The target is methylmalonyl-CoA epimerase from Bacteroidota, an enzyme that interconverts the two epimers of methylmalonyl-CoA.

Target sequence: MHHIEHIGIAVKSLAASQPLFETLLNTNCYKTETVEGEGVNTAFFKVGETKVELLQSIHEDGVIGKFILNKGEGIHHIAFAVENLREEIARLKAAGFRILNEEPKAGADNKWVCFLHPKDTNSVLVELCEERK

The site combines a helical stretch carrying Val63, Lys66, Phe67, Leu69, Asn70 and Lys71 with nearby strand and loop residues, including His76, Leu100, Phe115 and Leu125. The binder is a nanobody, numbered sequentially along its chain rather than by an antibody scheme.

Starting nanobody: QVQLQESGGGLVQAGGSLRLSCAASGSTDILAYYGWYRQAPGKLRELVAAISDDGNTNYADSVKGRFTISRDNAKNTVYLQMNSLKAEDTAVYYCNADNYIPSLSKDYWGQGTQVTVSS

All complexes here are computer models, and every binding outcome is a prediction drawn from them. Each mutant is compared with the parent, the best design so far, which is initially the starting nanobody. Edited residues are always the binder's.

The first mutant changes Asn99 to Tyr and Ser105 to Gln in CDR3, where the old residues graze target Val63 and Gly37, respectively. Predicted affinity is about the same, and the parent stays. Gln105 hydrogen bonds to the backbone of target Gly37 and Glu38, but Tyr99 finds no stable partner, and binder Tyr100 trades one set of contacts for another.

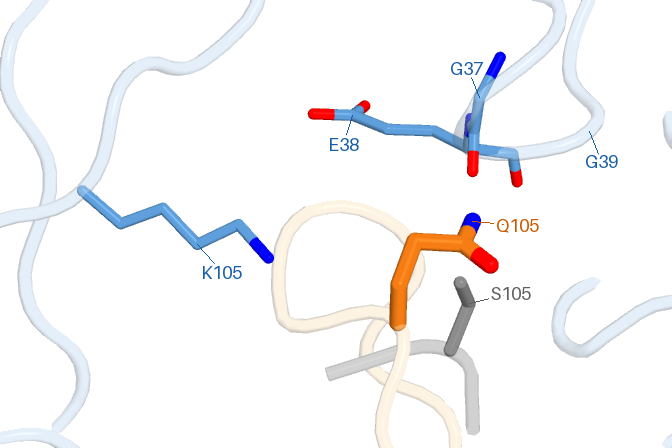
Ser105 to Gln near target Gly37 and Glu38, with the old side chain gray, the new one orange and target residues blue. Here and below, any dashes link polar atoms that lie close in one sampled model; the text goes by what most predictions agree on, which may be fewer bonds.

The next mutant pairs Tyr33 to Ser in CDR1 with Ile101 to Phe in CDR3. Tyr33 rests on target Lys66 and Asn70, and Ile101 on target Leu100, Asn101, Phe115 and Leu125. It is predicted to bind worse, with no reliable placement on the target. Serine may leave a gap at the helix, or phenylalanine may crowd the hydrophobic patch.

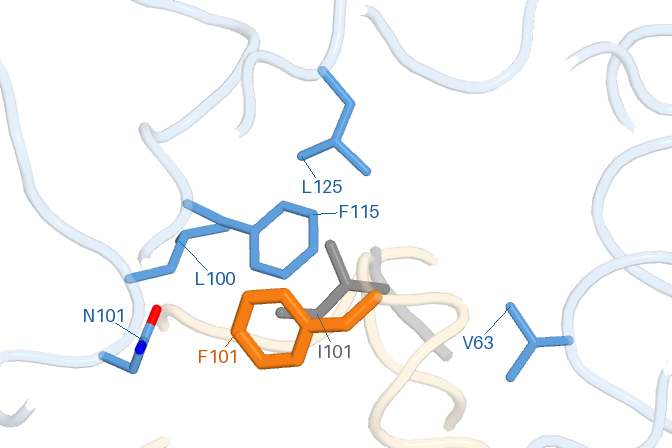
Ile101 to Phe beside target Leu100, Phe115 and Leu125.

Ala50 to Tyr in CDR2 comes with Tyr100 to Ile and Ser105 to Lys. Ala50 brushes target Leu69 and Asn70, Tyr100 lies against target Leu100, His117 and Pro118, and Ser105 skims Gly37. This mutant underperforms in silico. Its binding mode is uncertain, though limited room at position 50 is one possible cause.

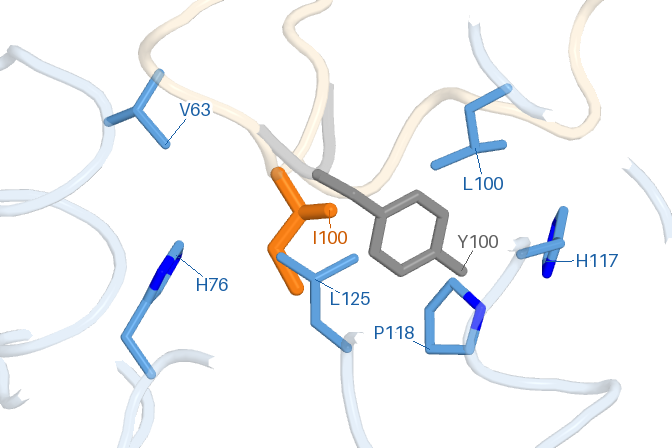
Tyr100 to Ile among target Leu100, His117 and Pro118.

Asp98 to Glu and Asp107 to Pro alter CDR3 residues that both form salt bridges with target Lys66. By the model, binding is about as likely as before. Glu98 keeps its bridge and reaches target Val63, while Pro107 has no lasting contact, suggesting that the charge at 107 is dispensable.

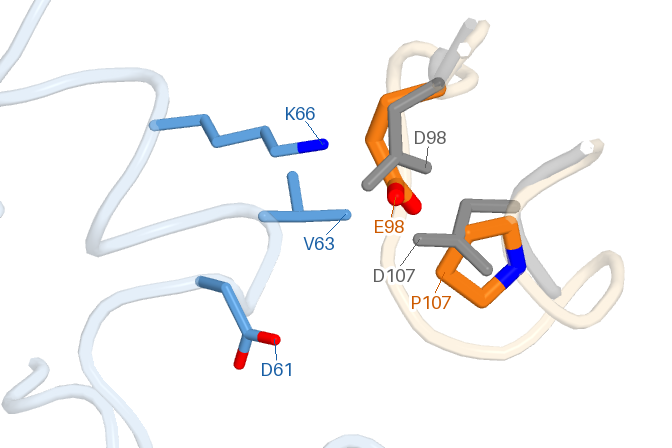
Asp98 to Glu and Asp107 to Pro near target Val63 and Lys66.

Further along CDR3, a mutant changes Ser103 to Tyr and Leu104 to Asn. Ser103 sits against target Glu38 and Lys105, while Leu104 only skirts target Leu100, Asn101 and Lys105. It scores level with the parent. Tyr103 spreads over target Glu38, Gly107, Ala108 and Phe115 and hydrogen bonds to Glu53, and Asn104 bonds through its backbone to Glu38. Losses may cancel these gains, since binder Ile101 leaves target Leu125 and binder Asp54 loses its salt bridge to Lys71.

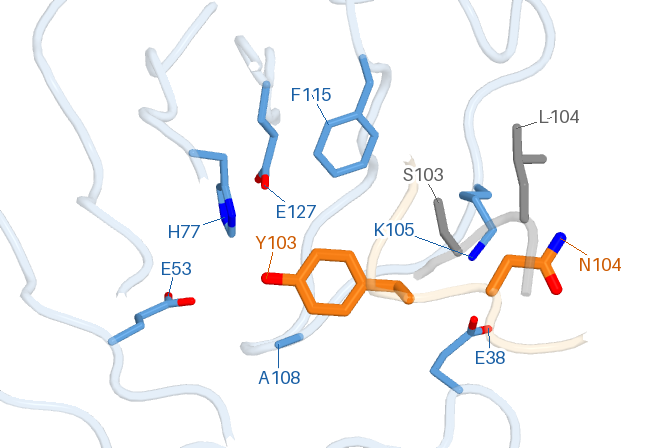
Ser103 to Tyr and Leu104 to Asn near target Glu38, Glu53 and Phe115.

Pro102 to Ile is combined with Asp107 to Ser. The proline nestles against target Glu38, Val63, Ile64 and His76, and the aspartate pairs with Lys66. Predicted affinity is higher, and this mutant becomes the parent. Ile102 contacts target Glu38, Ile64 and His76, and Ser107 hydrogen bonds to Lys66. Binder Tyr100 shifts onto target Lys66 and Phe67, and binder Ile30 meets His117. Replacing a rigid proline with a branched hydrophobic residue may let the loop seat better, although neither edit is tested alone.

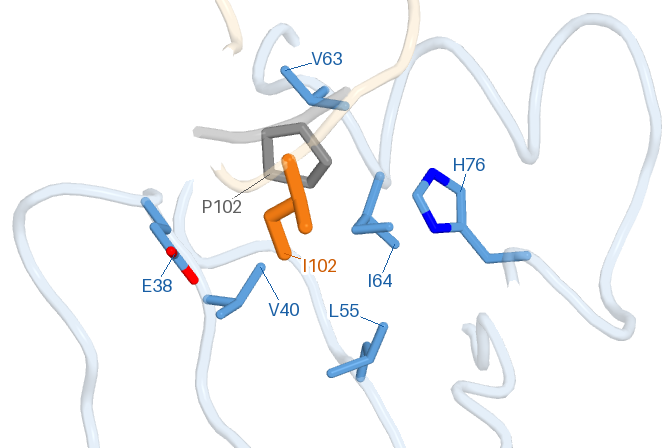
Pro102 to Ile among target Glu38, Val63, Ile64 and His76.

On this parent, Tyr33 to Ser joins Ser103 to Leu and Ser105 to Val. Tyr33 leans on target Lys66, Ser103 hydrogen bonds to Glu38 and touches Phe115, and Ser105 grazes Val63. The mutant is far less likely to bind, by the model, and finds no dependable pose. Losing the ring at 33 could contribute, as could losing the hydroxyl at 103.

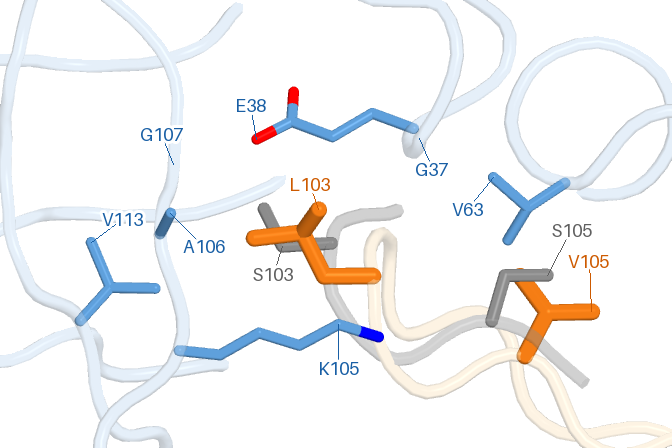
Ser103 to Leu and Ser105 to Val near target Glu38, Val63 and Lys105.

Another mutant makes Asn96 to Tyr and Tyr100 to Glu in CDR3. Asn96 hydrogen bonds to target Lys66, while Tyr100 lies on Lys66, Phe67 and Lys71 and bonds through its backbone to His76. It scores far below the parent. The model cannot place it with confidence. Tyrosine may be too bulky at 96, and glutamate would put a charge beside the nonpolar ring of target Phe67.

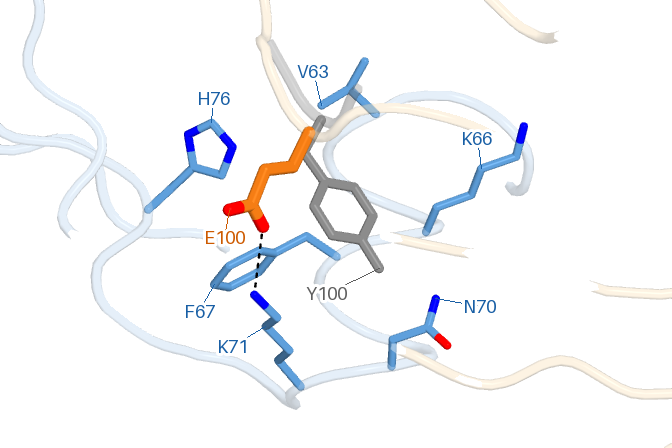
Tyr100 to Glu beside target Lys66, Phe67 and Lys71.

Asn56 to Leu in CDR2 accompanies Ile101 to Leu. Asn56 hydrogen bonds to the backbone of target Asn70, and Ile101 covers target Leu100, Phe115 and Leu125. Predicted affinity is much lower, and no convincing complex emerges. A leucine side chain cannot make the hydrogen bond at 56, and the change in branching at 101 may also matter.

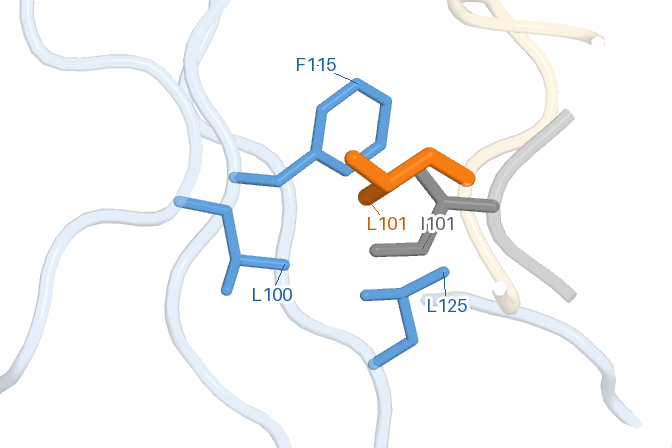
Ile101 to Leu against target Leu100, Phe115 and Leu125.

Tyr33 to Trp and Ala50 to Glu both face the target helix, where Tyr33 contacts Lys66 and Ala50 lightly touches Leu69 and Asn70. The pair is predicted to bind worse. With no trustworthy pose to inspect, crowding is only a guess, but both replacements are larger, and tyrosine at 50 also appears in a poorer mutant.

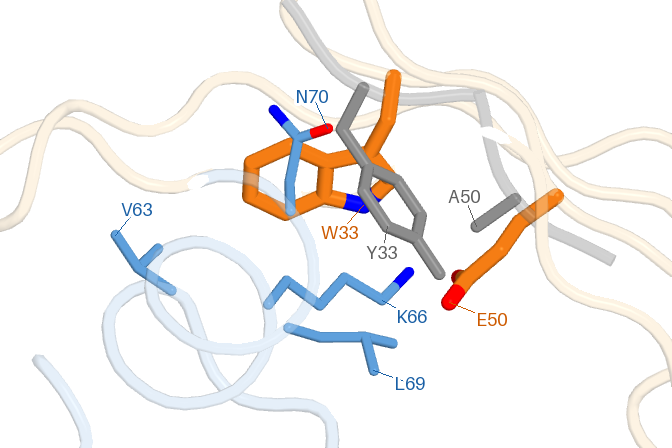
Tyr33 to Trp and Ala50 to Glu near target Lys66, Leu69 and Asn70.

Tyr33 to Phe and Asp98 to Ala remove a hydroxyl and a charge. The tyrosine rests on target Lys66, and the aspartate forms a salt bridge with it. This mutant outperforms the parent in silico and replaces it. Phe33 touches target Leu69 as well as Lys66, and Ala98 lies against Lys66, although binder Ser107 loses its hydrogen bond there. This face of the helix may suit nonpolar contact, including along the lysine's carbon chain, better than a salt bridge.

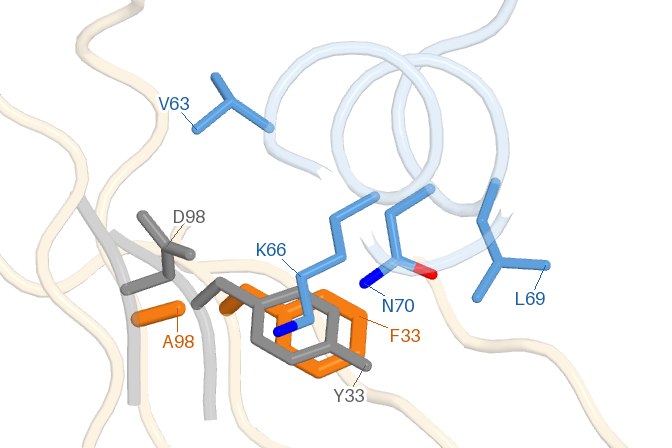
Tyr33 to Phe and Asp98 to Ala beside target Lys66 and Leu69.

In CDR2, Asp53 to Glu and Asp54 to His change residues that each pair with target Lys71. Predicted affinity is essentially unchanged, so the parent stands. Glu53 preserves its salt bridge while His54 hardly reaches the lysine, which suggests that Lys71 does not need both acids.

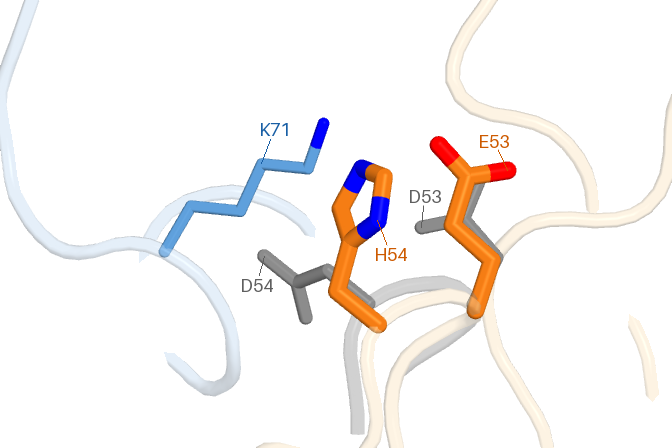
Asp53 to Glu and Asp54 to His next to target Lys71.

Asn56 to Ile, Tyr100 to Phe and Ile101 to Asn come together. Asn56 bonds to the backbone of target Asn70, Tyr100 contacts Lys66, Phe67, Lys71 and His76, and Ile101 covers target Leu100, Phe115 and Leu125. The mutant is predicted to bind far worse. Phe100 retains the tyrosine's contacts, but Ile56 loses the hydrogen bond and Asn101 no longer reaches target Leu100. The lost bond and a polar amide on a hydrophobic patch are the likelier causes.

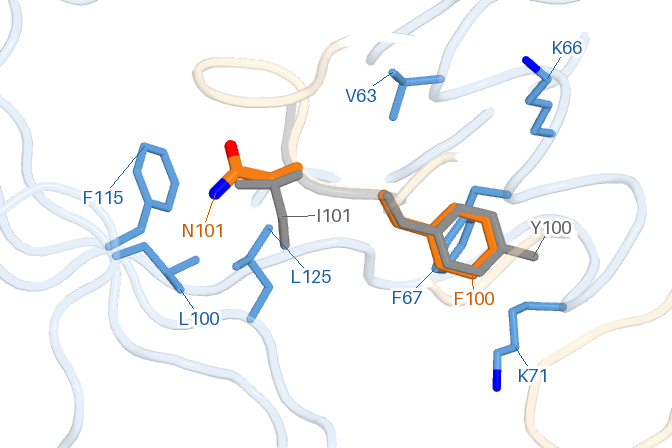
Tyr100 to Phe and Ile101 to Asn near target Phe67, Leu100, Phe115 and Leu125.

Ser105 to Arg and Ser107 to Thr replace serines that only brush target Val63 and Lys66, respectively. The mutant scores far below the parent and has no well-defined pose. Such light contacts do not explain the drop. Positive charge at 105 may be unwelcome, since lysine there also appears in a poorer mutant while neutral glutamine is tolerated.

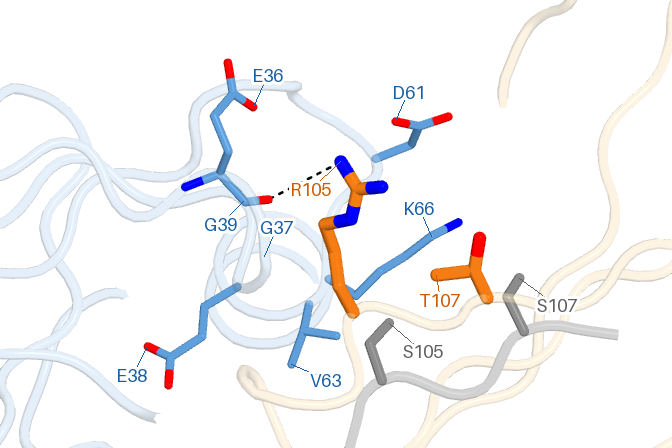
Ser105 to Arg and Ser107 to Thr near target Glu38, Val63 and Lys66.

Asn56 to Leu returns alongside Asn99 to Phe. Asn56 holds the backbone of target Asn70, and Asn99 grazes Val63. By the model, binding is much less likely, and the placement is unreliable. Since the similar tyrosine at 99 is tolerated in an earlier mutant, suspicion falls on the lost hydrogen bond at 56.

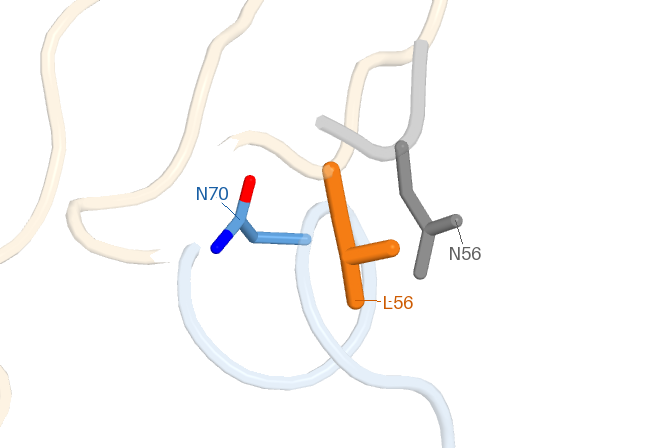
Asn56 to Leu next to target Asn70.

Ala32 to Asp in CDR1 is combined with Tyr100 to Leu and Ser105 to Gly. Ala32 has no consistent contact, Tyr100 touches target Lys66, Phe67, Lys71 and His76, and Ser105 skims Val63. Predicted affinity is higher, making this the new parent. Asp32 bonds through its backbone to target Asn70 and forms a salt bridge with Lys71, which binder Asp53 gives up. Binder Leu100 keeps the contacts with Lys66, Phe67 and His76, and Gly105 stays marginal. The smaller leucine may free Lys71 for Asp32, but the credit cannot be divided among the edits.

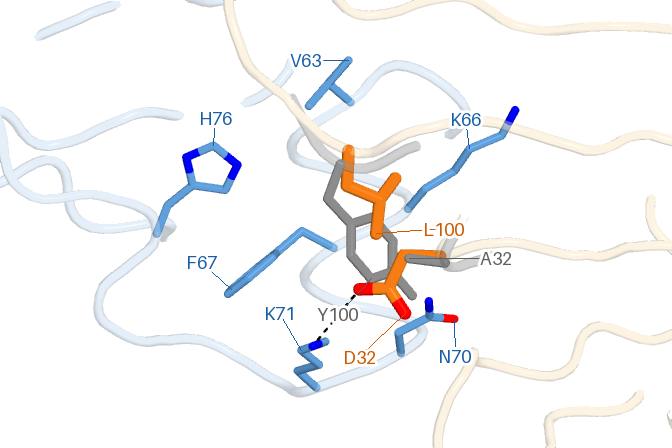
Tyr100 to Leu and Ala32 to Asp near target Phe67, Asn70 and Lys71.

Asn58 to Phe in CDR2 goes with Ile102 to Lys. Asn58 touches target Leu69 and hydrogen bonds to its backbone, while Ile102 fills a pocket lined by target Glu38, Val40, Leu55, Ile64, His76, His77 and Phe115. The mutant underperforms in silico. Phe58 keeps the contact but not the bond. Lys102 gains a salt bridge to target Glu127 and a hydrogen bond to His77, yet leaves Val40, Leu55, Ile64 and His76. The new polar contacts probably do not repay the lost packing and backbone bond.

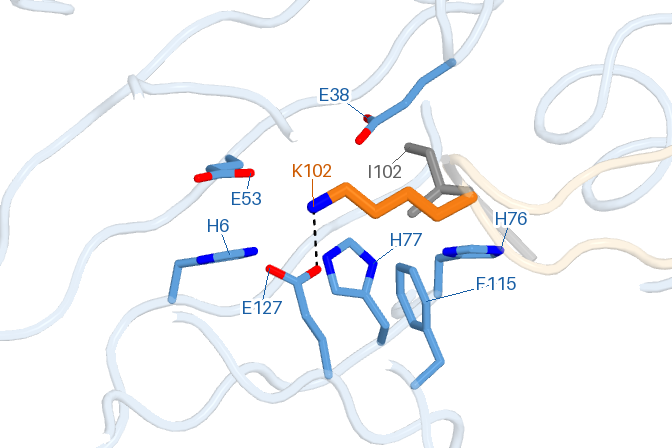
Ile102 to Lys among target Glu38, His77, Phe115 and Glu127.

The best design carries Ala32 to Asp, Tyr33 to Phe, Asp98 to Ala, Tyr100 to Leu, Pro102 to Ile, Ser105 to Gly and Asp107 to Ser. It is predicted to bind far better than the starting nanobody, with moderate confidence in its modeled interface.

Final nanobody: QVQLQESGGGLVQAGGSLRLSCAASGSTDILDFYGWYRQAPGKLRELVAAISDDGNTNYADSVKGRFTISRDNAKNTVYLQMNSLKAEDTAVYYCNAANLIISLGKSYWGQGTQVTVSS

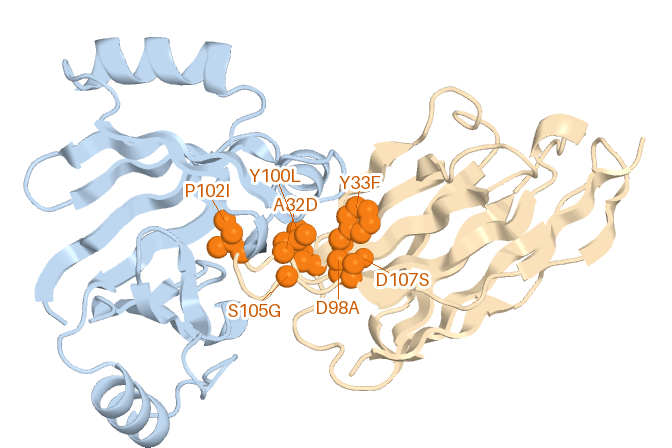
The whole final complex, with the target pale blue, the binder pale orange and side chains that differ from the start as orange spheres.

Against this target, the predictions favor a hydrophobic CDR3 core: leucine at 100 on target Lys66 and Phe67, isoleucine at 101 on target Leu100, Phe115 and Leu125, and isoleucine at 102 in the pocket by Ile64 and His76. Along the helix, they favor phenylalanine at 33 and an acid within reach of Lys71, supplied by binder Asp32. Binder Asn56 and Asn58 hydrogen bond to the helix backbone, while neutral Asn96 and Ser107 serve target Lys66 without a salt bridge.

Because every mutant combines edits, the cautions are inferences. The predictions disfavor hydrophobic replacements for Asn56, substitutes for Ile101, serine or tryptophan at 33, large residues at 50, charge at 100 or 102, and basic residues at 105. They also give little reason to add polar contacts at the expense of the hydrophobic core.